# Mutations in a minibinder against leucyl/phenylalanyl-tRNA--protein transferase

Target sequence: MTAYLLHDELIFPHPEYADPDGLLAIGGDLSPDRLILAYKSGIFPWYNHKPILWWSPSKRPLIFPRLFKMSRSLYQTLKKDIYRVSFDKDFVTVIKGCATAPRKDSTGTWITEEMIEAYTLLHKLGFAHSVEVWFNDKIVGGLYGISIGRAFFGESMFTLMKDASKVAISCLVEHLILNNFYFIDCQITNKHLIRLGAYEIPRSVFLILLKEAVQKETLTNKWDRDFEFTSKTAKFLKEKLIPR

Starting binder sequence: MRRREGRTEVLEITAPYEGKRVRVIVYYLIEDDEDYIDFDFYINGEHREVVSYNPNKDKTRVYPASEYR

A model of the two together, with the target as the first chain:
């Protein structure tokens, strides 16, 4: 039971050396270069307190954008134009919402002040993005994640009103289809992700897909989109998703 | 040559991996009322295997390329 101890050098051991639970390495920092290297390598930080723990689970839950599951009830919610959605308008409110919102299906995800600062910096650099879901001019849900090449890493989401996080991911999926993203990496499987269309993929297959995805040019510009009418997203997804 | 019929291509990529050219085609299909996702692997242009995953049964099966020639 020996995880790799990180030093100042910007390196990780190969993910195949992770223990059965997916723990690969301990220590290091949350600098932009280390975080980007980690995600490009199929590795992510997940910890409650220092030292930093780095993971690469043997199975990865992936959502292929065209295989996203839009339930009938989600479709109806999108059609009603209850919520307004935006990208990258208020990353800090979204990541803080993810850190503090009640979690019923959380596996112990804990977003520390250090992680908020690190991912806010990645946002300023164009690698982290947020989706804001608005009701009556207040953010009532959203998600944030990392974008490198044609891979999106879904970090966390929260909801304060019915379906808000599902609305957020629906608009994200539209954007990812339009920009030819290969997959959403959800890191750790749960039943909610499976219901949204995630497949548990062996790490070796995931790493092959990832290697090609991250070779593509990263869209580092602000994803400054506004979805005034989510009914348009409903129509887009009805047409573009593979029927299931 | 045999192909698993009714498959819808979701994604195709080609990448260098361990000194080889690996091509992966990701398919979605319904077979016997079950959902599957297939990964067709080609190594240096040669079709090697299909990895087929049924999420409803959390079950992976590997079919040799010879069943698809």
């Amino acid at each position: 039971m020996t995880a790799y101890l990180l030093h100042d050098e910007l390196i990780f051991p190969h993910p195949e050396y992770a223990d059965p639970d997916g723990l690969l390495a301990i220590g290091g920092d949350l600098s932009p270069d280390r975080l980007i290297l980690a995600y490009k390598s199929g590795i992510f930080p997940w910890y409650n307190h220092k030292p930093i723990l780095w993971w690469s689970p043997s199975k990865r839950p992936l959502i292929f954008p065209r295989l996203f599951k839009m339930s009938r009830s989600l479709y109806q919610t999108l059609k009603k134009d209850i919520y307004r959605v935006s990208f990258d308008k208020d990353f800090v409110t979204v990541i803080k919402g993810c850190a503090t919102a009640p979690r019923k299906d959380s596996t112990g995800t804990w977003i520390t002040e250090e992680m908020i600062e690190a991912y806010t910096l990645l946002h300023k650099l164009g690698f982290a993005h947020s989706v804001e879901v608005w009701f009556n001019d207040k953010i009532v849900g959203g998600l944030y994640g990392i974008s490198i090449g044609r891979a999106f890493f879904g970090e966390s989401m929260f909801t304060l009103m019915k379906d808000a996080s599902k609305v957020a991911i629906s608009c994200l999926v539209e954007h990812l289809i339009l920009n030819n993203f290969y997959f959403i990496d959800c890191q750790i499987t749960n039943k909610h992700l499976i219901r949204l269309g995630a497949y548990e993929i062996p790490r070796s297959v995931f790493l092959i897909l990832l290697k090609e995805a991250v070779q593509k040019e990263t869209l580092t510009n602000k994803w400054d989109r506004d979805f005034e009418f989510t009914s348009k997203t409903a129509k887009f997804l009805k047409e573009k998703l593979i029927p299931r | 040559m045999r192909r698993r019929e009714g498959r819808t291509e979701v994604l195709e990529i080609t990448a260098p991996y361990e000194g080889k050219r690996v091509r992966v085609i990701v398919y979605y299909l319904i077979e016997d009322d079950e959902d599957y996702i297939d990964f067709d692997f080609y190594i240096n242009g040669e079709h090697r295997e299909v990895v087929s995953y049924n999420p409803n049964k959390d079950k992976t099966r590997v079919y040799p390329a010879s069943e698809y020639r």

The site on the target, leucyl/phenylalanyl-tRNA--protein transferase, comprises a helix bearing Val205, Ile208 and Leu209, a strand spanning Tyr199 to Pro202, and loop residues including Phe64, Leu67 and Tyr182. Charged residues such as Glu200, Glu212 and Arg244 accompany this largely hydrophobic surface, which the 69-residue binder meets mainly through its β-strands.

All structures and outcomes here are computed predictions, plausible but untested by experiment. Each design is made from, and compared with, the best so far, called the incumbent.

## 1. Ala15Val

Ala15Val, in binder strand 1, is predicted to be helpful and is retained. Alanine touches only target Glu212, whereas valine also reaches Lys211, as does binder Tyr17. The added methyl groups probably cover more of the aliphatic stems of these charged residues.

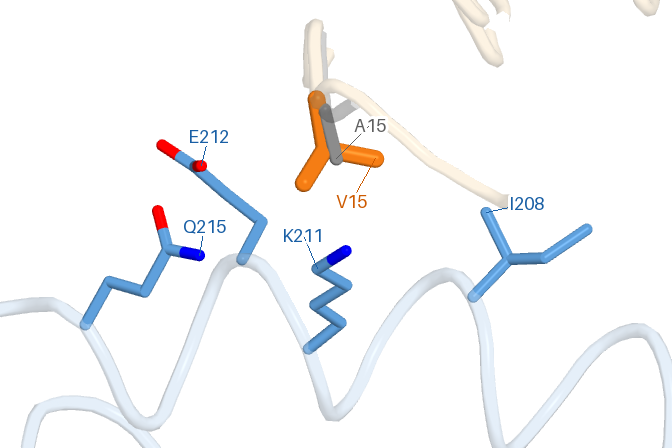
Ala15Val (old side chain gray, new orange) with target Ile208, Lys211 and Glu212 (blue). Throughout, dashed lines are the polar contacts of just the one model drawn; a bond that most other predictions lack is treated as absent in the text.

## 2. Phe39Thr

With Phe39Thr in strand 3, predicted affinity is far lower. The ring lies against target Phe64, Ile201 and Val205; threonine keeps only Val205, and binder Leu11 and Tyr17 also lose contacts. A small polar residue probably leaves this hydrophobic patch underfilled.

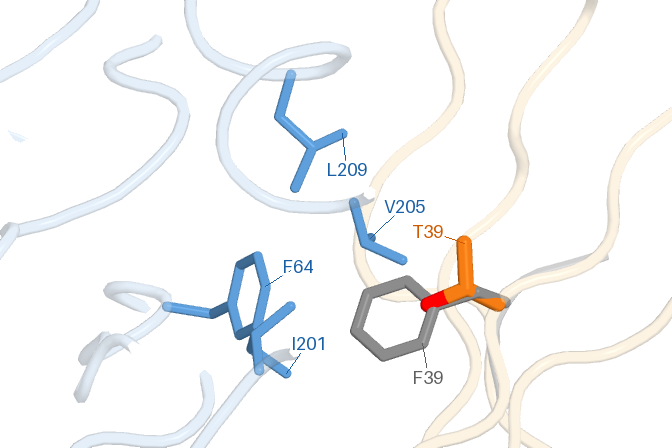
Phe39Thr with target Phe64, Ile201 and Val205.

## 3. Phe41Ile

Phe41Ile, also in strand 3, scores above the incumbent and replaces it. Phenylalanine rests on target Val205, which isoleucine only grazes. However, binder Tyr17 and Val22 gain contact with target Leu207 and Ile208, respectively, and binder Glu18 hydrogen-bonds to target His14. The smaller side chain may let these other residues settle closer.

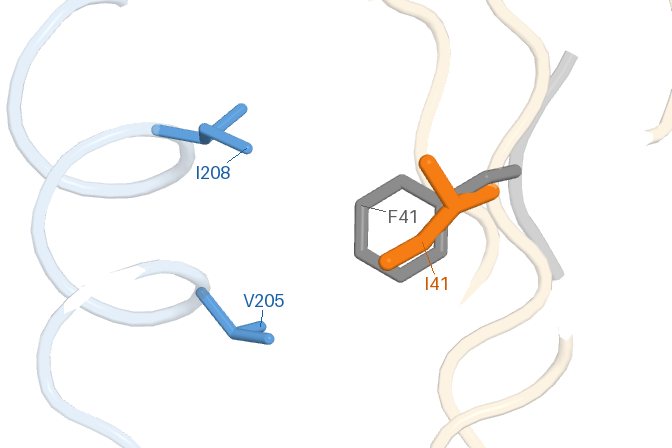
Phe41Ile with target Val205 and Ile208.

## 4. Val26Ile

Val26Ile in strand 2 is predicted to bind worse. Isoleucine keeps valine's contact with target Phe64 and adds Leu209, while binder Val10 reaches target Ile242. These gains do not explain the decline, although crowding is possible.

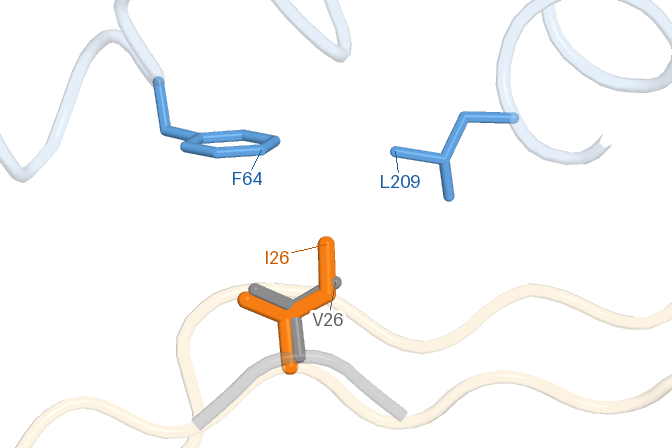
Val26Ile with target Phe64 and Leu209.

## 5. Asp58Arg

Predicted affinity is higher with Asp58Arg in strand 5, and the mutation is carried forward. Aspartate places a negative charge near target Glu200, whereas arginine forms a salt bridge with it. Binder Tyr53 also gains a hydrogen bond to that glutamate. Turning repulsion into attraction is the likely benefit.

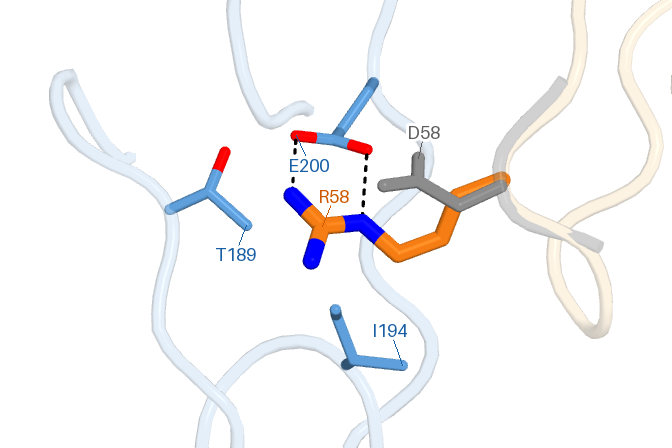
Asp58Arg with target Thr189 and Glu200.

## 6. Tyr28Ala

Tyr28Ala in strand 2 is inferior by the score. Tyrosine spans target Leu67, Ile242 and Arg244, but alanine reaches only Leu67. Binder Ile30 now meets target Arg244, and binder Asp35 hydrogen-bonds to target Tyr199, apparently without making up for the missing ring.

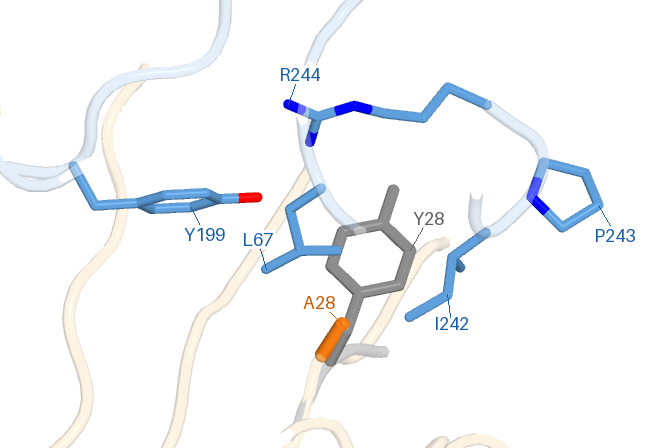
Tyr28Ala with target Leu67, Ile242 and Arg244.

## 7. Thr8Val

Thr8Val in strand 1 is predicted to be harmless but no improvement, so threonine stays. Both similarly shaped side chains lie against target Ile242, suggesting that the hydroxyl matters little here.

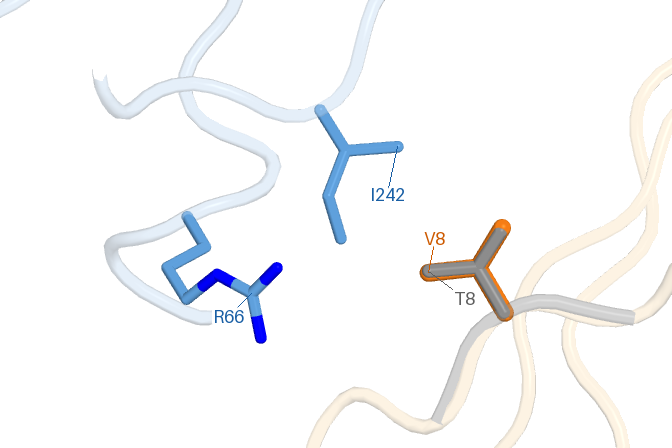
Thr8Val with target Arg66 and Ile242.

## 8. Tyr17His/Pro55Thr

Tyr17His/Pro55Thr scores about level with the incumbent and is not adopted. In strand 1, histidine keeps tyrosine's contact with target Ile208 but loses Leu207 and Lys211. In a loop, threonine only skims target Tyr199, where proline rests.

Binder Glu18 loses its hydrogen bond to target His14, while new ones join the binder's Pro16 backbone to target Lys211 and binder Asp35 to target Tyr199. Gains and losses may cancel.

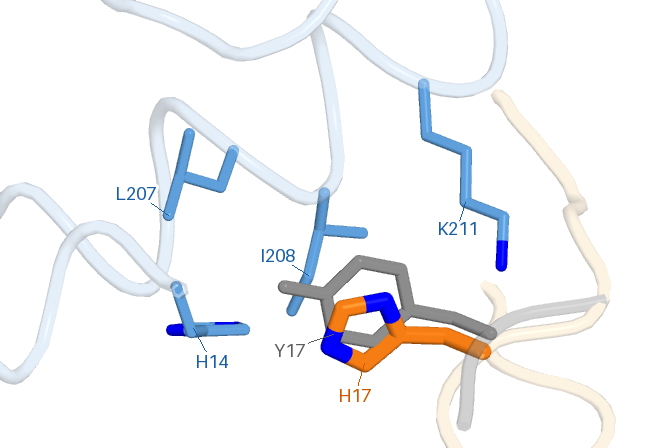
Tyr17His with target Leu207, Ile208 and Lys211.

## 9. Ile41Met/Arg58Val

The pair Ile41Met/Arg58Val is predicted to be harmful. Methionine, like isoleucine, makes only glancing contact, brushing target Val205 and now Ile208. Valine touches target Glu200 but cannot form the salt bridge, and binder Tyr53 loses its hydrogen bond there. These polar losses are a plausible cause, though neither mutation is tested alone.

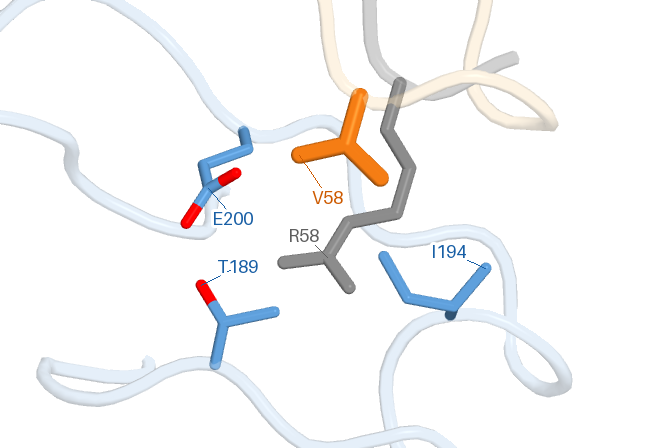
Arg58Val with target Thr189 and Glu200.

## 10. Ile37Trp/Ile41Ala

Ile37Trp/Ile41Ala, both in strand 3, scores far below the incumbent. Beforehand, binder Ile37 sits against target Phe64 and Tyr199, and binder Ile41 grazes target Val205. The variant cannot be placed reliably, so its contacts are unknown. Tryptophan may be too bulky, alanine too small, or both.

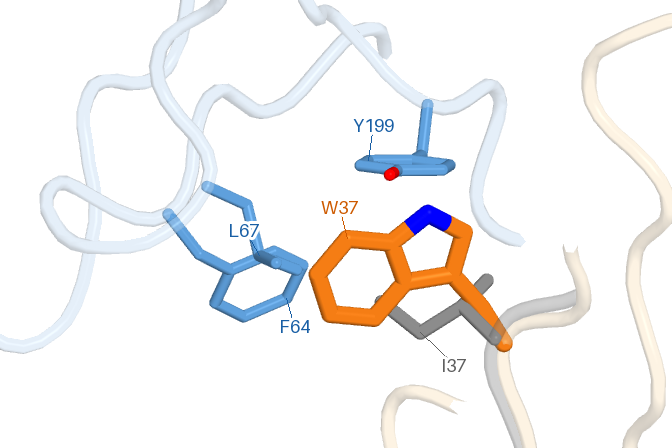
Ile37Trp, overlaid on the incumbent's pose, with target Phe64, Leu67 and Tyr199.

## 11. Val15Leu

Val15Leu lowers predicted affinity. Leucine still touches target Lys211 and Glu212, but binder Tyr17, Glu18 and Val22 lose their respective contacts with target Leu207, His14 and Ile208. Although binder Ile13 gains target Ile208, the longer side chain seems to disturb the fit along the helix.

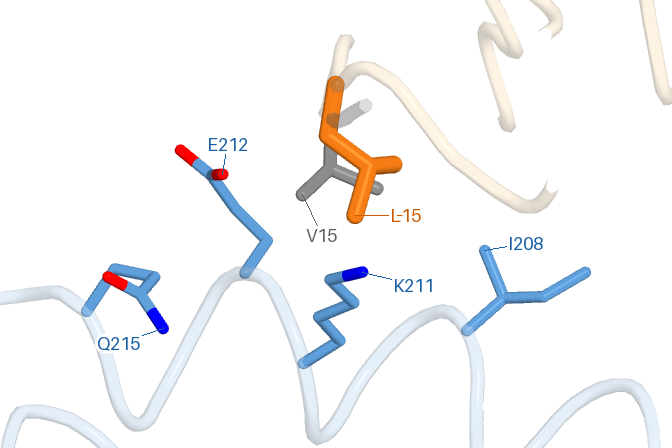
Val15Leu with target Ile208, Lys211 and Glu212.

## 12. Val10Asp

The design with Val10Asp in strand 1 is predicted to bind far worse. Valine nestles against target Phe64 and Leu67, whereas the aspartate variant has no dependable modelled placement. Burying a carboxylate against these nonpolar residues would probably be costly.

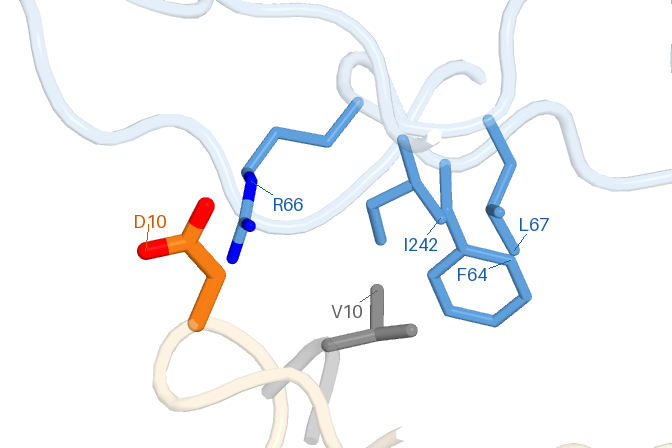
Val10Asp, overlaid on the incumbent's pose, with target Phe64, Arg66 and Leu67.

## 13. Val15Phe

By the score, Val15Phe is far inferior. The ring keeps target Glu212 but exchanges Lys211 for Ile208, and binder Tyr17 loses its hold on target Leu207, Ile208 and Lys211. Taken with alanine and leucine, this suggests that valine fills the available space without displacing its neighbors.

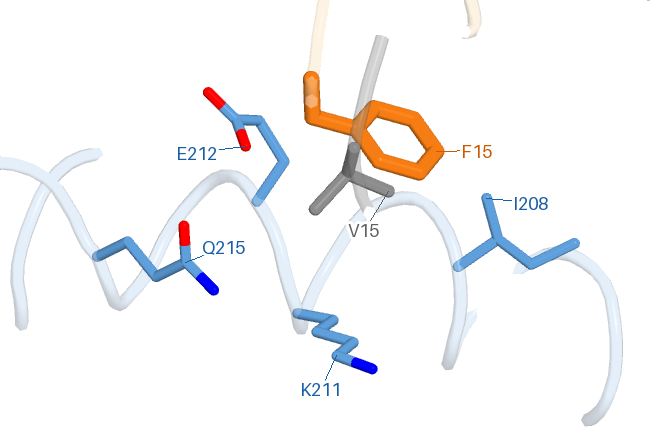
Val15Phe with target Ile208, Lys211 and Glu212.

## 14. Glu18Asp/Tyr53Glu

Predicted affinity is much lower for Glu18Asp/Tyr53Glu. The shorter aspartate, in a loop, loses the hydrogen bond to target His14. In strand 4, glutamate still touches target Glu200 but lacks tyrosine's hydrogen bond to it and its contact with target Tyr199. Binder Arg58's salt bridge also disappears. Repulsion between the glutamates may contribute, but the two mutations' effects are not separated.

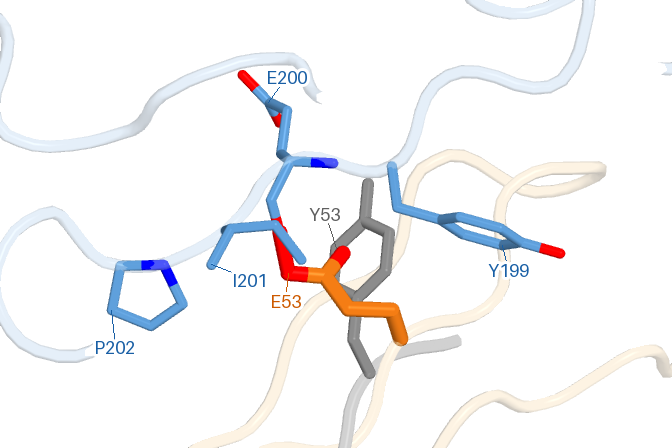
Tyr53Glu with target Tyr199 and Glu200.

## 15. Leu11Glu

Leu11Glu in strand 1 is predicted to be very harmful. Both residues contact target Tyr182, and binder Val10 gains target Ile242, so the contacts offer no explanation. One possibility is the cost of stripping water from a charge in largely nonpolar surroundings.

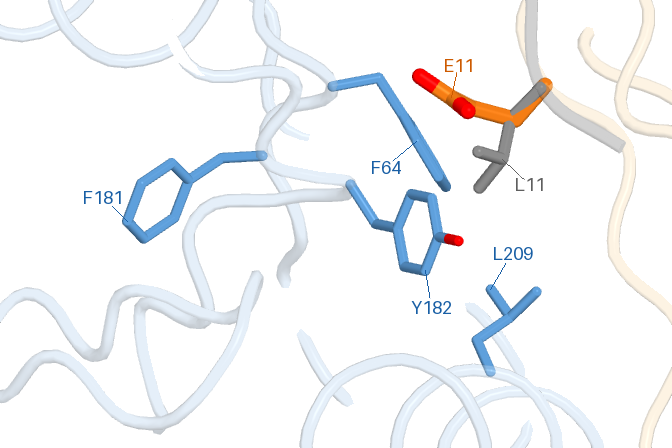
Leu11Glu with target Phe64, Tyr182 and Leu209.

## 16. Tyr28His/Pro55Ala

Tyr28His/Pro55Ala is superior by the score and becomes the incumbent. Histidine preserves tyrosine's contacts with target Leu67, Ile242 and Arg244, and alanine preserves proline's with target Tyr199. Binder Asp35 now lies against Tyr199 and hydrogen-bonds to it. That bond also appears in designs 6 and 8 without a net gain, so it is an incomplete explanation, and neither mutation can be credited alone.

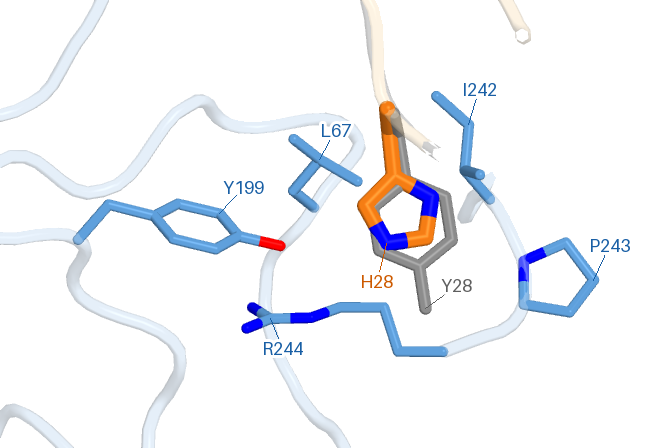
Tyr28His with target Leu67, Ile242 and Arg244.

## 17. Thr60Met

Thr60Met in strand 5 leaves predicted affinity essentially unchanged and is not kept. Threonine lightly brushes target Glu200 and Pro202. Methionine sits more fully on Pro202, but binder Val51 loses target Pro202 and Val205, apparently an even trade.

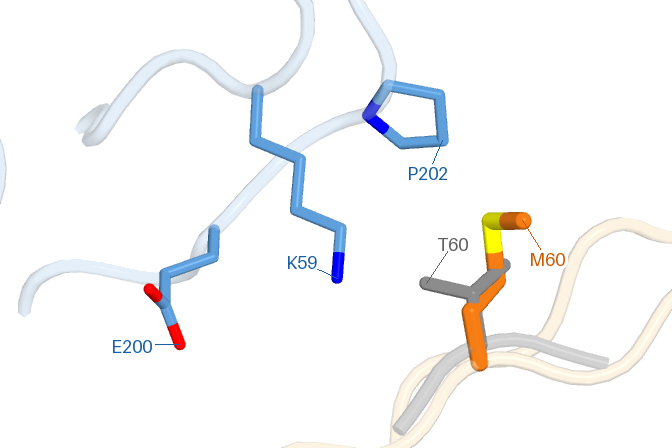
Thr60Met with target Glu200 and Pro202.

## 18. Asp35Leu/Ile37Thr

Asp35Leu/Ile37Thr, in strand 3, scores below the incumbent. Leucine gives up aspartate's salt bridge to target Arg244, which it scarcely reaches, along with the hydrogen bond and packing at target Tyr199. Threonine keeps Tyr199 but loses isoleucine's contact with target Phe64, and binder His28 parts from target Arg244. Both polar and hydrophobic losses may contribute.

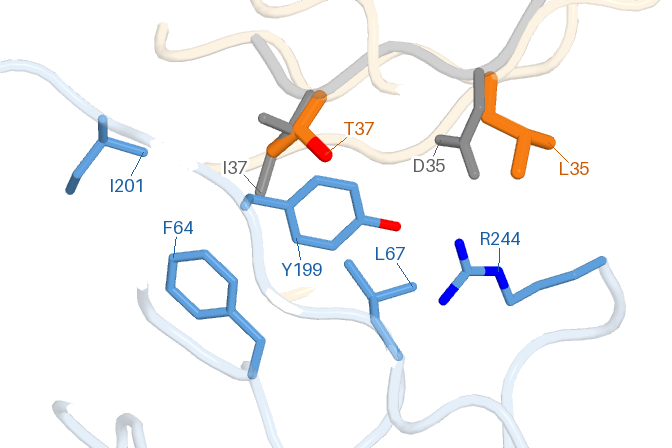
Asp35Leu/Ile37Thr with target Phe64, Tyr199 and Arg244.

## The final design and what the target favors

The best design overall is design 16, which carries Ala15Val/Tyr28His/Phe41Ile/Pro55Ala/Asp58Arg. It scores far above the start, and its interface is predicted with confidence.

Final binder sequence: MRRREGRTEVLEITVPYEGKRVRVIVYHLIEDDEDYIDFDIYINGEHREVVSYNANKRKTRVYPASEYR

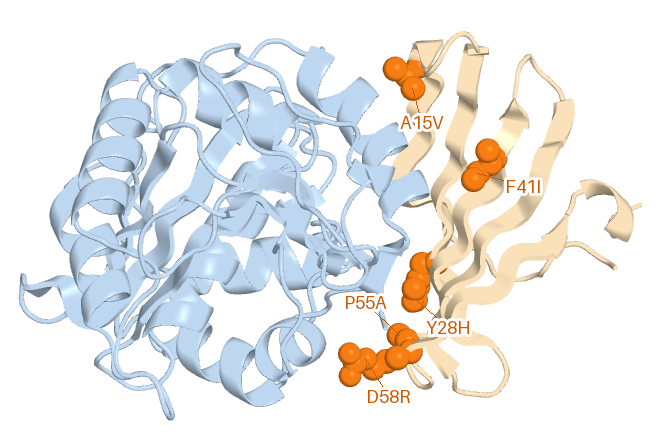
The final complex, with the target pale blue, the binder pale orange and side chains that differ from the start as orange spheres.

The predictions favor a hydrophobic binder face, with Val10, Val26, Ile37 and Phe39 around target Phe64, and binder Leu11 on target Tyr182. Size appears to matter at each binder position: the large ring is preferred to threonine at 39, isoleucine to phenylalanine at 41, and valine to the tested alternatives at 15 and 26. Position 28 favors a ring that spans target Leu67, Ile242 and Arg244.

Around this face, the predictions favor complementary polar groups: binder Arg58 and Tyr53 at target Glu200, and binder Asp35 at target Tyr199 and Arg244, although the evidence for positions 35 and 53 comes from paired mutations. Binder positions 8 and 60 tolerate the substitutions tried. The changes to avoid are negative charge at 10 or 11 or near target Glu200, small residues in place of the rings at 28 and 39, and bulk beyond valine at 15 and 26.